# Nanobody edits against a UBA domain-containing protein

Target, a UBA domain-containing protein from Pentapetalae (possibly one domain of it): MNMFGGLGAGSLSVPNQPNVPPEELYATQLSQLREMGFYDPEENIRALRATSGNVHAAVERLLGNPGQ

Starting nanobody (VHH), numbered sequentially rather than by an antibody scheme: EVQLLESGGGEVQPGGSLRLSCAASGFTLSSYWMSWYRQAPGKQREWVSTILLGGYTVYAESVKGRFTISRDNAKNTLYLQMSSLRAEDTAVYYCAKIRPSGITRIKTPDAVEYWGQGTLVTVKP

Predicted starting complex, target first:
Amino acid sequence: MNMFGGLGAGSLSVPNQPNVPPEELYATQLSQLREMGFYDPEENIRALRATSGNVHAAVERLLGNPGQ
Amino acid sequence: EVQLLESGGGEVQPGGSLRLSCAASGFTLSSYWMSWYRQAPGKQREWVSTILLGGYTVYAESVKGRFTISRDNAKNTLYLQMSSLRAEDTAVYYCAKIRPSGITRIKTPDAVEYWGQGTLVTVKP
């Protein structure tokens, strides 16, 4: 099954003005990161934003030299 | 008292497989981040793989697809299954318990609270 919907050409690189608080936007993912042992909410939110909410990719960023 | 006792190292041909074990005592292994690191002669100790709380696993790029970290909670034991071994995998491999404050630094040895004694893996030329 192919889930390519939502891949937007021309997405903003740095959306600095969200309408939804990040704690609400990423509530599920933040809970998963805390269960894994990531307790810094600012770092968690930054990693989730960089990975569009992908928890596994966010974990990779939190653990190392994240991509640009 | 915390102890980490590695075993399973040895000599192997290129392309071969080994399984390393690390018996933990003095703490519940599944309550902490657990990692494998390795140190080749003349090199700095480098991160190999980590199993997080909840069982999520992560790997250094150089070992992805070839190594698998796992644990057996009933035996309080951490494992590293190594396959497709190469000469550059030759090193002393260390089991490590990660300090909670070190989780953002697991790619360096500074993250480690307790080290095992190490087990030597030699991949023959």
């Amino acid at each position: 099954m192919n889930m390519f919907g939502g891949l937007g050409a021309g997405s903003l690189s740095v959306p600095n003005q969200p309408n939804v608080p990040p704690e609400e936007l990423y509530a599920t993912q933040l809970s998963q990161l805390r269960e894994m042992g990531f307790y810094d909410p600012e770092e968690n939110i930054r990693a989730l934003r960089a990975t569009s909410g992908n928890v596994h990719a966010a974990v990779e960023r939190l653990l190392g030299n994240p991509g640009q | 008292e915390v102890q980490l006792l590695e075993s399973g190292g040895g000599e192997v041909q290129p392309g071969g497989s080994l399984r390393l074990s690390c018996a933990a005592s003095g703490f519940t292994l599944s309550s902490y981040w657990m990692s494998w690191y390795r140190q080749a002669p003349g090199k700095q100790r480098e991160w190999v793989s980590t199993i997080l709380l909840g069982g999520y696993t992560v790997y250094a790029e150089s070992v992805k697809g070839r190594f698998t970290i796992s644990r057996d909670n009933a035996k309080n034991t951490l494992y590293l299954q190594m396959s497709s071994l190469r000469a550059e995998d030759t090193a002393v491999y260390y089991c490590a318990k990660i300090r909670p404050s070190g989780i953002t630094r697991i790619k360096t040895p500074d993250a480690v609270e307790y080290w095992g004694q190490g087990t030597l893996v030699t991949v023959k030329p």

All structures and binding outcomes here were computed, not measured.

1. The L53V change seemed to hurt predicted binding. In the starting design, L53 in CDR2 lay against target M36 and G37, and its backbone was hydrogen-bonded to the backbone of M36. The mutant could not be placed reliably on the target. Valine is shorter than leucine and branches next to the main chain, so it may have lost reach or disturbed that bond. The starting design remained the incumbent.

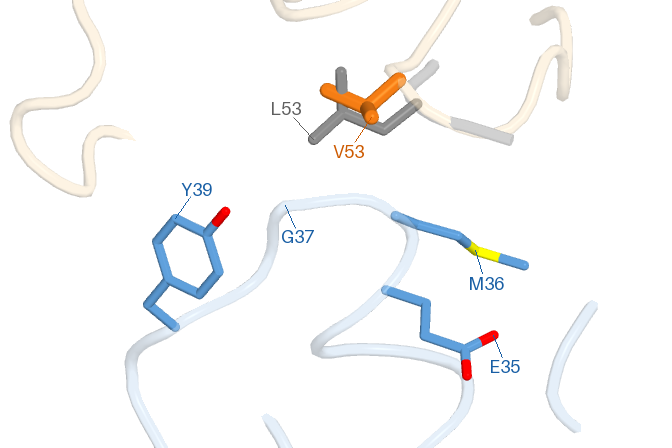
L53V beside target E35, M36, G37 and Y39, with the old side chain in gray, the new one in orange and target residues in blue. Here and below, any dashes link polar atoms that lie close in one sampled model; the text goes by what most predictions agree on, which may be fewer bonds.

2. Where L52Y and I103F were made, the binder's predicted affinity fell sharply. L52 in CDR2 had rested on target M36 and F38, and I103 in CDR3 had also touched F38. No dependable binding mode emerged for the mutant. Two new aromatic rings may have crowded the surface around target F38, although the pairing left each edit's share unknown. Neither was kept.

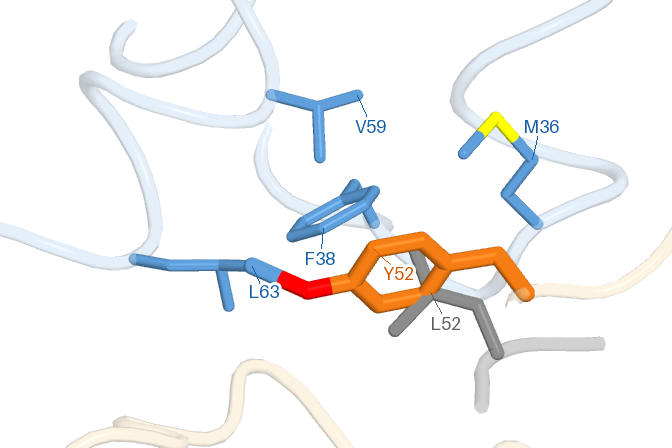
L52Y with target M36, F38, V59 and L63.

3. Predicted binding to the target after L52W and L53I: reduced. The two CDR2 leucines had together covered target M36, G37 and F38, and the mutant's position on that patch was uncertain. Both replacements are hydrophobic, which suggested a problem of shape, either the bulk of tryptophan or the beta branch of isoleucine. The incumbent stood.

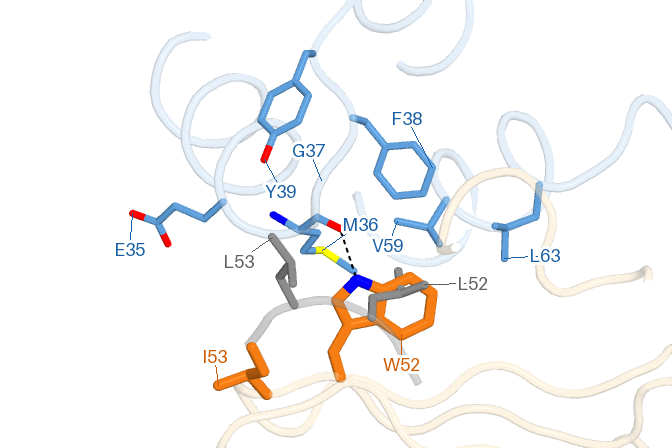
L52W and L53I with target E35 through Y39, V59 and L63.

4. Next to the incumbent, the Y56W mutant was predicted to bind about equally well. Y56 in CDR2 had leaned on target M36 and H56, and tryptophan met the same residues. Elsewhere, binder K107 lost its contact with target G64. The site appeared to have room for a larger ring but gained nothing from it, and tyrosine stayed.

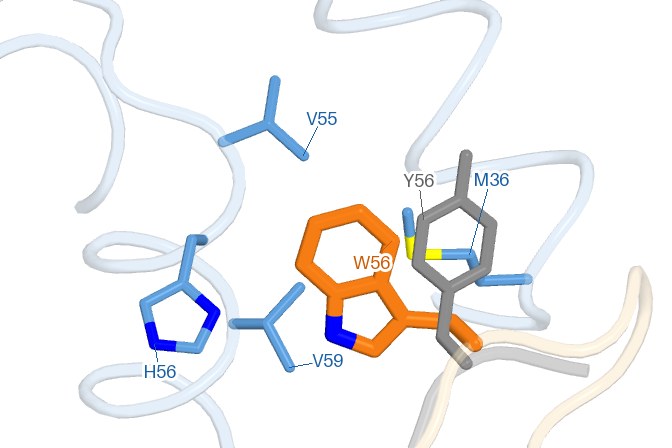
Y56W with target M36, V55, H56 and V59.

5. Here L52V and V58E greatly lowered predicted binding. In CDR2, L52 had contacted target M36 and F38, while V58 had sat against target L63. The mutant gave no trustworthy arrangement to inspect. Shortening residue 52 could have left a gap, and glutamate at 58 would have put a charge beside a leucine, where shedding water is costly. Either could explain the loss, and both were dropped.

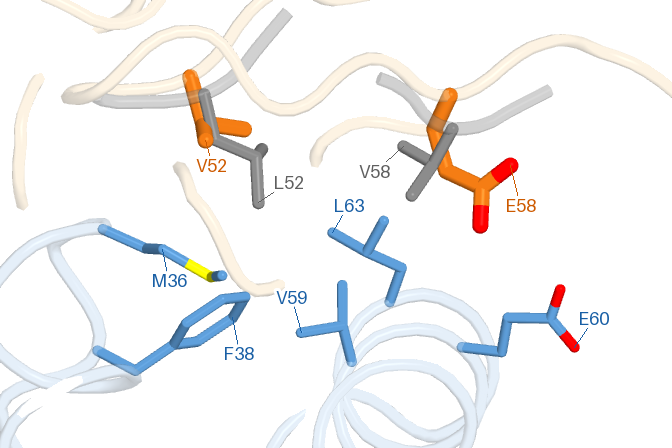
V58E and L52V with target M36, F38, V59, E60 and L63.

6. V58P and I103L in the binder: predicted to be a poorer binder than the incumbent. P58 still touched target L63, and L103 kept the contact with target F38 while adding G37. The contacts therefore did not explain the decline. Proline lacks a backbone NH and may have strained the strand at the end of CDR2, but its effect was not isolated. The pair was set aside.

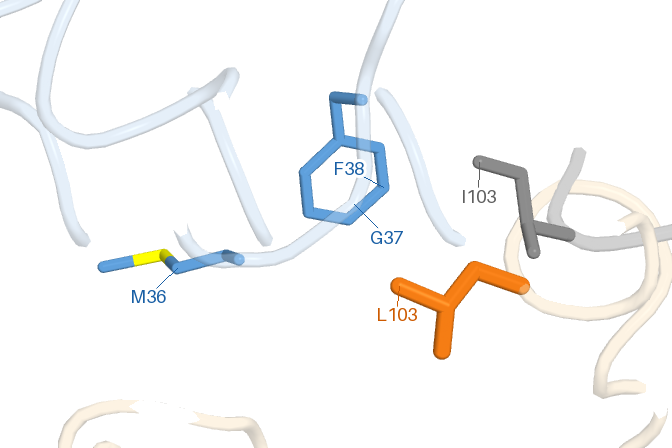
I103L with target M36, G37 and F38.

7. The L52W and L53Q changes seemed to weaken modelled binding. The original leucines had made a nonpolar cover for target M36, G37 and F38, whereas the mutant had no well-defined docking. This was the second unfavorable pair containing W52, but both pairs also removed L53. Crowding by the indole and the polarity of glutamine were both plausible causes. The incumbent was unchanged.

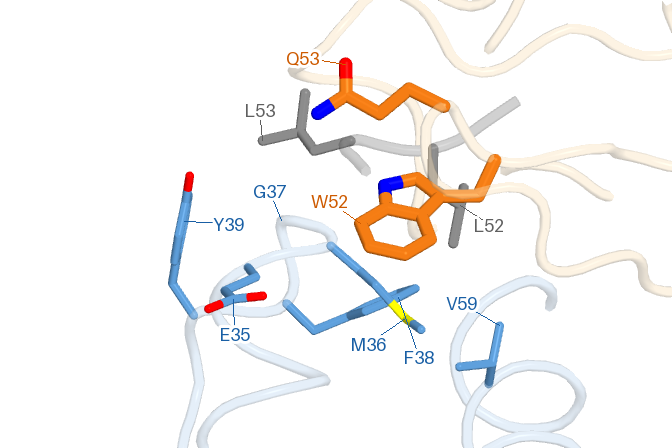
L52W and L53Q with target E35 through Y39 and V59.

8. With W33Y and L53V, computed affinity dropped steeply. W33 in CDR1 had hydrogen-bonded to the backbone of target M36 and pressed against F38 and L63, while binder L53 held M36 and G37. The new contacts could not be assigned with confidence. Since L53V alone had cost less, tyrosine probably added to the damage, perhaps because its hydroxyl fitted poorly where the indole had been. Both edits were discarded.

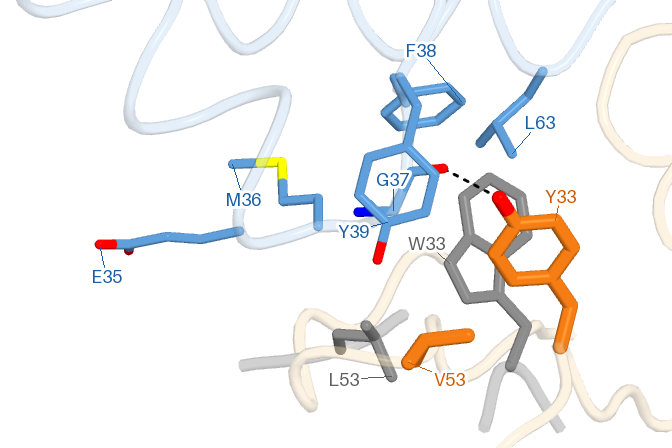
W33Y and L53V with target E35 through Y39 and L63.

9. Expected binding after L53R and Y56V: greatly reduced. Both original CDR2 residues had touched target M36, with L53 also reaching target G37 and Y56 reaching target H56. The prediction did not settle on a bound geometry. A long, charged side chain at 53 and a short one at 56 may together have stripped away much of the packing around the methionine. Neither was carried forward.

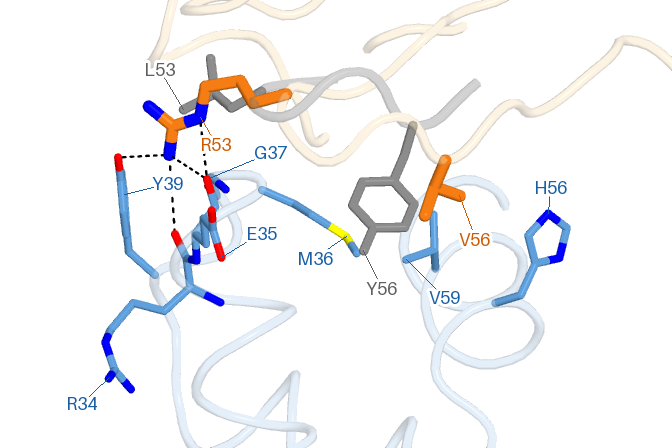
L53R and Y56V with target R34 through G37, Y39, H56 and V59.

10. Here L53P lowered predicted binding by a wide margin. Leucine had supplied both side-chain packing and a main-chain hydrogen bond with target M36, and the proline mutant had no reliable placement. Proline restricts the backbone and cannot donate a hydrogen bond. Disruption of the main-chain pairing would account for a heavier penalty than valine had incurred. L53 was retained.

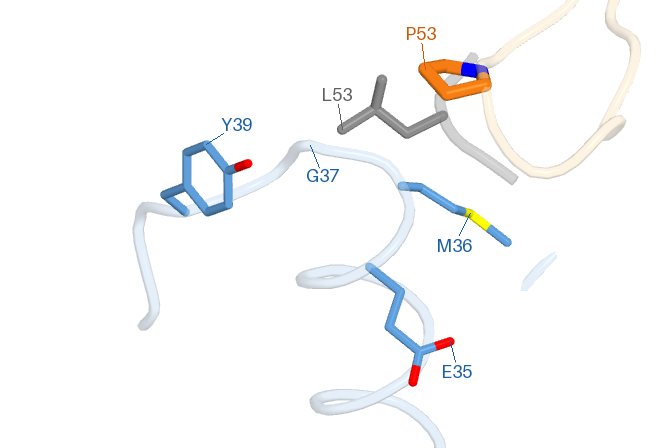
L53P with target E35, M36, G37 and Y39.

11. W33F and S101E in the binder: predicted to be on par with the incumbent. F33 touched target G37, giving up tryptophan's hydrogen bond to M36 and its contacts with F38 and L63. Binder I103 picked up target L63, which may have compensated in part. Residue 101 in CDR3 made no persistent contact as either serine or glutamate. The indole hydrogen bond looked dispensable in this setting, but the incumbent stayed.

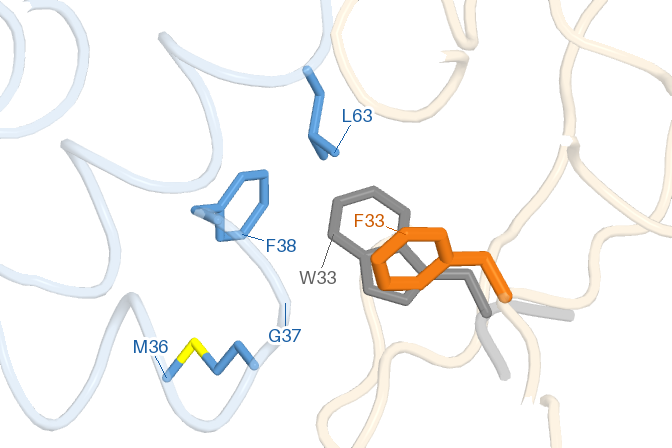
W33F with target M36, G37, F38 and L63.

12. The L53T change appeared to hurt binding in the prediction. Leucine's fit against target M36 and G37 gave way to an uncertain complex. Threonine resembles valine in shape but carries a hydroxyl, and both had now fared poorly as single edits. This suggested that a short, beta-branched side chain, polar or not, could not stand in for leucine. The edit was dropped.

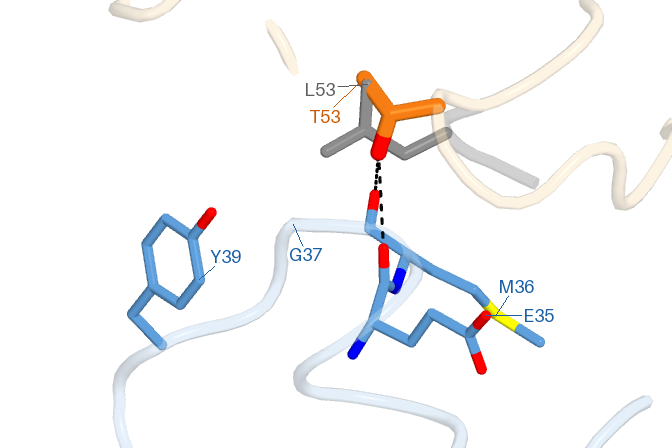
L53T with target E35, M36, G37 and Y39.

13. Compared with the incumbent, the mutant carrying W33F and Y56S was modelled to bind about as well. F33 again traded tryptophan's contacts for target G37, and binder I103 again reached target L63. S56 kept target M36 but lost target H56. A new salt bridge joined binder K64 to target E60 and may have offset the lost packing. The incumbent was kept.

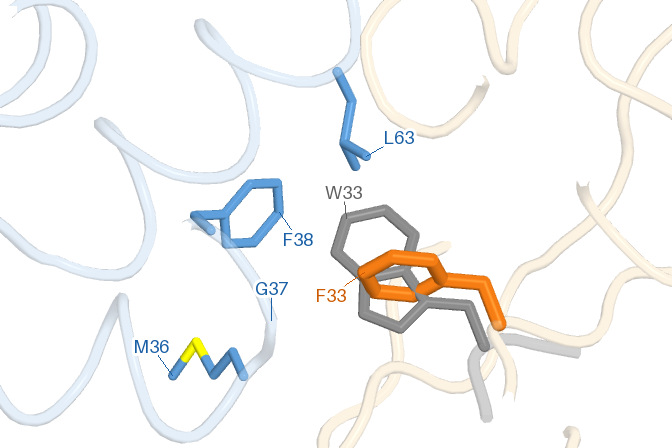
W33F with target M36, G37, F38 and L63.

14. Here Y56V and V58R lowered computed binding. The original CDR2 pair had covered target M36, H56 and L63, and the mutant could not be docked with any certainty. Position 56 had accepted serine in another pairing, so losing the ring was not an obvious cause. A charge beside target L63 was a reasonable suspect, as with V58E, though neither charged edit was tested alone. Both original residues stayed.

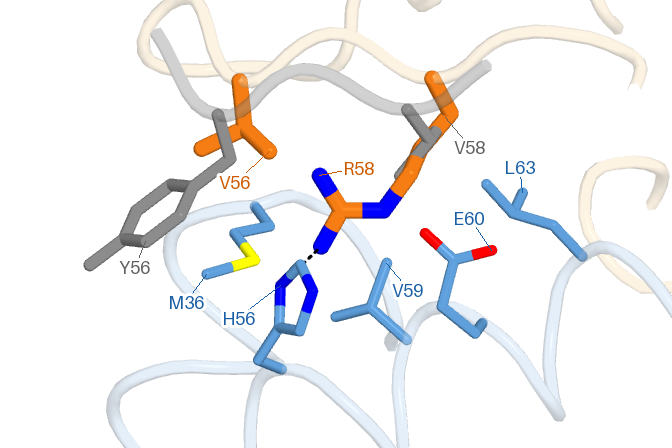
V58R and Y56V with target M36, H56, V59, E60 and L63.

15. Y56F in the binder: likely level with the incumbent, by prediction. Phenylalanine preserved the contacts with target M36 and H56 and added V59. The tyrosine hydroxyl thus seemed to contribute little in this background, and the added nonpolar contact brought no clear benefit. With tyrosine, tryptophan and phenylalanine behaving alike, Y56 remained.

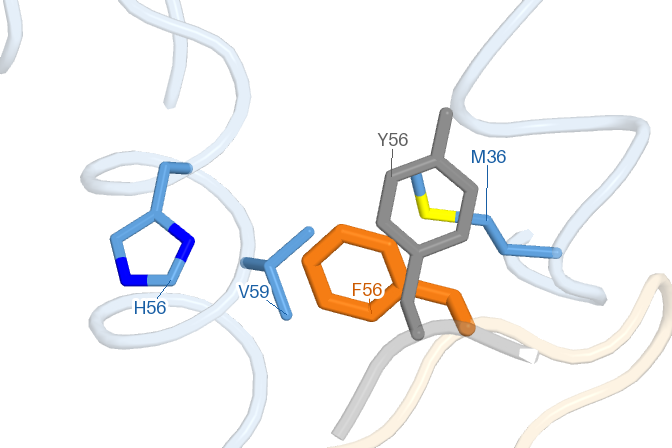
Y56F with target M36, H56 and V59.

16. Where L52Y was made alone, predicted affinity fell a long way. Leucine had fitted against target M36 and F38, while tyrosine yielded no credible bound structure. This edit was therefore enough to produce a large loss like that of mutant 2, leaving the effect of I103F unknown. A rigid, hydroxyl-tipped ring was probably too long or too polar for the site. The starting design was still the incumbent.

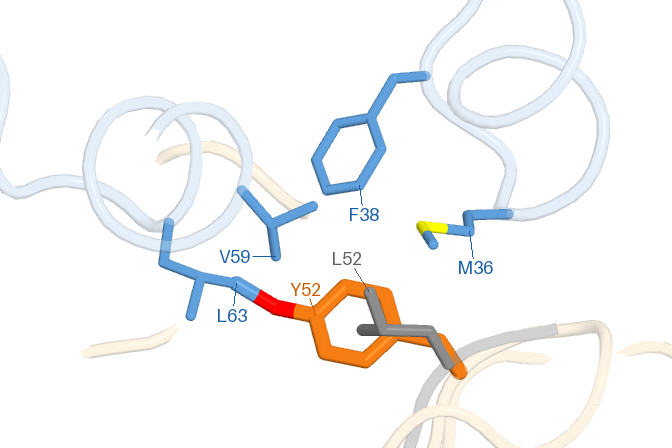
L52Y with target M36, F38, V59 and L63.

17. Predicted binding after G54N and K107R: improved. G54 in CDR2 had made no lasting contact, whereas N54 lay against target E35 and M36 and formed a main-chain hydrogen bond with the backbone of E35. In CDR3, K107 had touched target G64, and R107 instead formed a salt bridge with target E60 and rested on L63. Both edits added polar interactions while leaving the binder's hydrophobic residues in place, and either could have supplied the gain. This mutant became the incumbent.

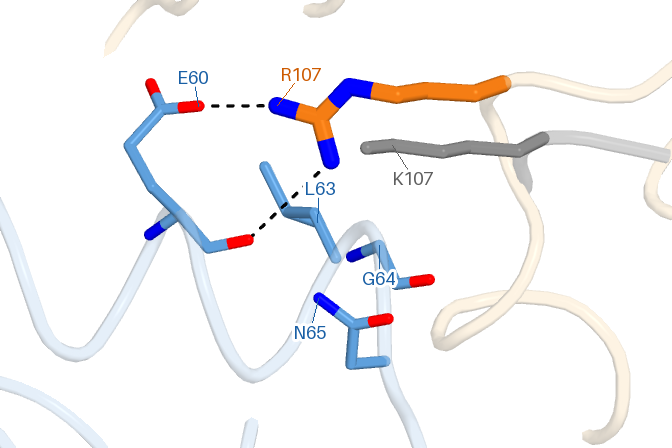
K107R with target E60, L63, G64 and N65.

18. Next to that incumbent, the I103V mutant was predicted to bind better. By this stage I103 in CDR3 only grazed target G37, F38 and L63, and valine had no consistent contact at all. The new contacts came from other residues: binder W33 reached target G37, while binder T104 settled against target F38 and hydrogen-bonded to the backbone of L62. Trimming one carbon may have let the loop seat more closely. I103V was carried forward with N54 and R107.

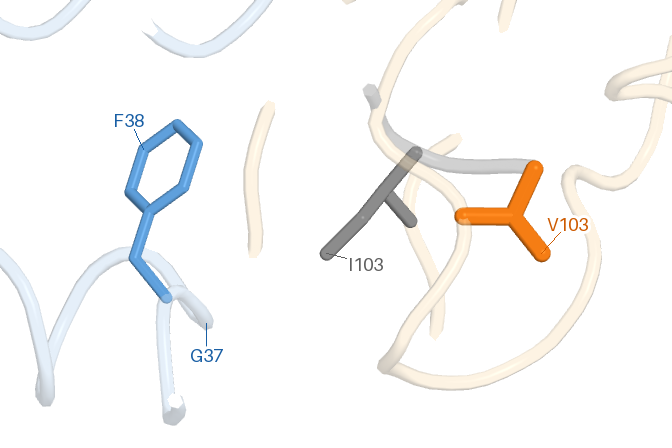
I103V with target G37 and F38.

19. The N54P and R107K changes seemed to help predicted binding. N54 had lain against target E35 and M36, and proline only brushed E35. Restoring lysine at 107 gave up a salt bridge with target E60 and a hydrogen bond to the backbone of L63, in exchange for contact with target P66. Binder framework residue W47 also met P66, and binder R105 reached target G64. In CDR2, L52 exchanged target M36 for L63, and L53 lost target G37. The interface thus appeared to shift toward the target's C-terminal loop. Proline may also have stiffened CDR2, but the two edits were not separated. Both were kept.

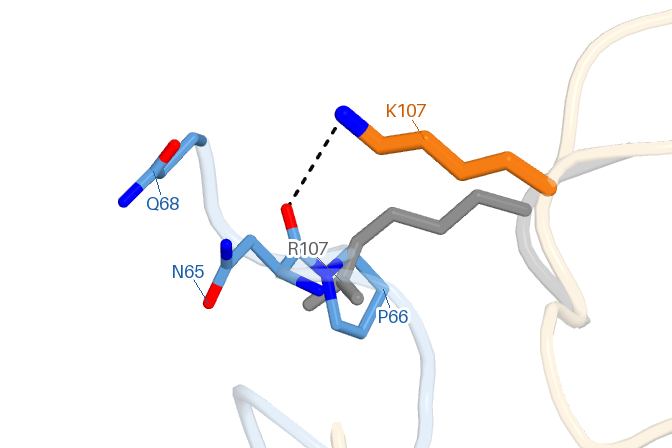
R107K, with the old binder laid onto the new pose, beside target N65, P66 and Q68.

Mutant 19 was the best design overall. It differed from the start only by G54P and I103V and was predicted to bind far better, with moderate confidence in the modelled interface.

Final sequence: EVQLLESGGGEVQPGGSLRLSCAASGFTLSSYWMSWYRQAPGKQREWVSTILLPGYTVYAESVKGRFTISRDNAKNTLYLQMSSLRAEDTAVYYCAKIRPSGVTRIKTPDAVEYWGQGTLVTVKP

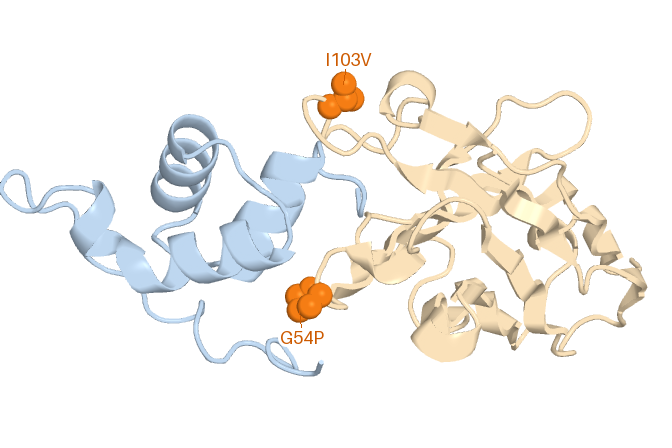
The whole final complex, with the target in pale blue, the binder in pale orange and the side chains that differ from the start as orange spheres.

The predictions favored a binder that covered the target's hydrophobic patch of M36, F38 and L63 and hydrogen-bonded to the exposed backbone around it. In the final model, binder W33 touched target G37, F38 and L63 and bonded to the backbone of M36. Binder L52 lay on target F38 and L63, binder L53 paired its main chain with that of target M36, and binder V58 sat against target L63. Leucine was preferred at 52 and 53, and every mutant that replaced the small, nonpolar V58 fared worse, though always with a second edit. Position 33 suited tryptophan and tolerated phenylalanine in paired edits. Binder Y56 met target M36, H56 and V59 and hydrogen-bonded to the histidine, but other aromatic rings had served equally in the starting background.

Around that core, the predictions favored the smaller valine at 103, and proline at 54 together with lysine at 107. In that arrangement binder T104 and R105 hydrogen-bonded to the backbone of target L62, binder I106 paired with the backbone of target L63, and binder W47, I106 and K107 gathered around target P66. A salt bridge to target E60 was optional. The clearest things to avoid were tyrosine at 52 and proline or short, beta-branched residues at 53. On the weaker evidence of paired edits, the predictions also disfavored tryptophan or valine at 52, the other replacements tried at 53, tyrosine at 33, and a charge or proline at 58.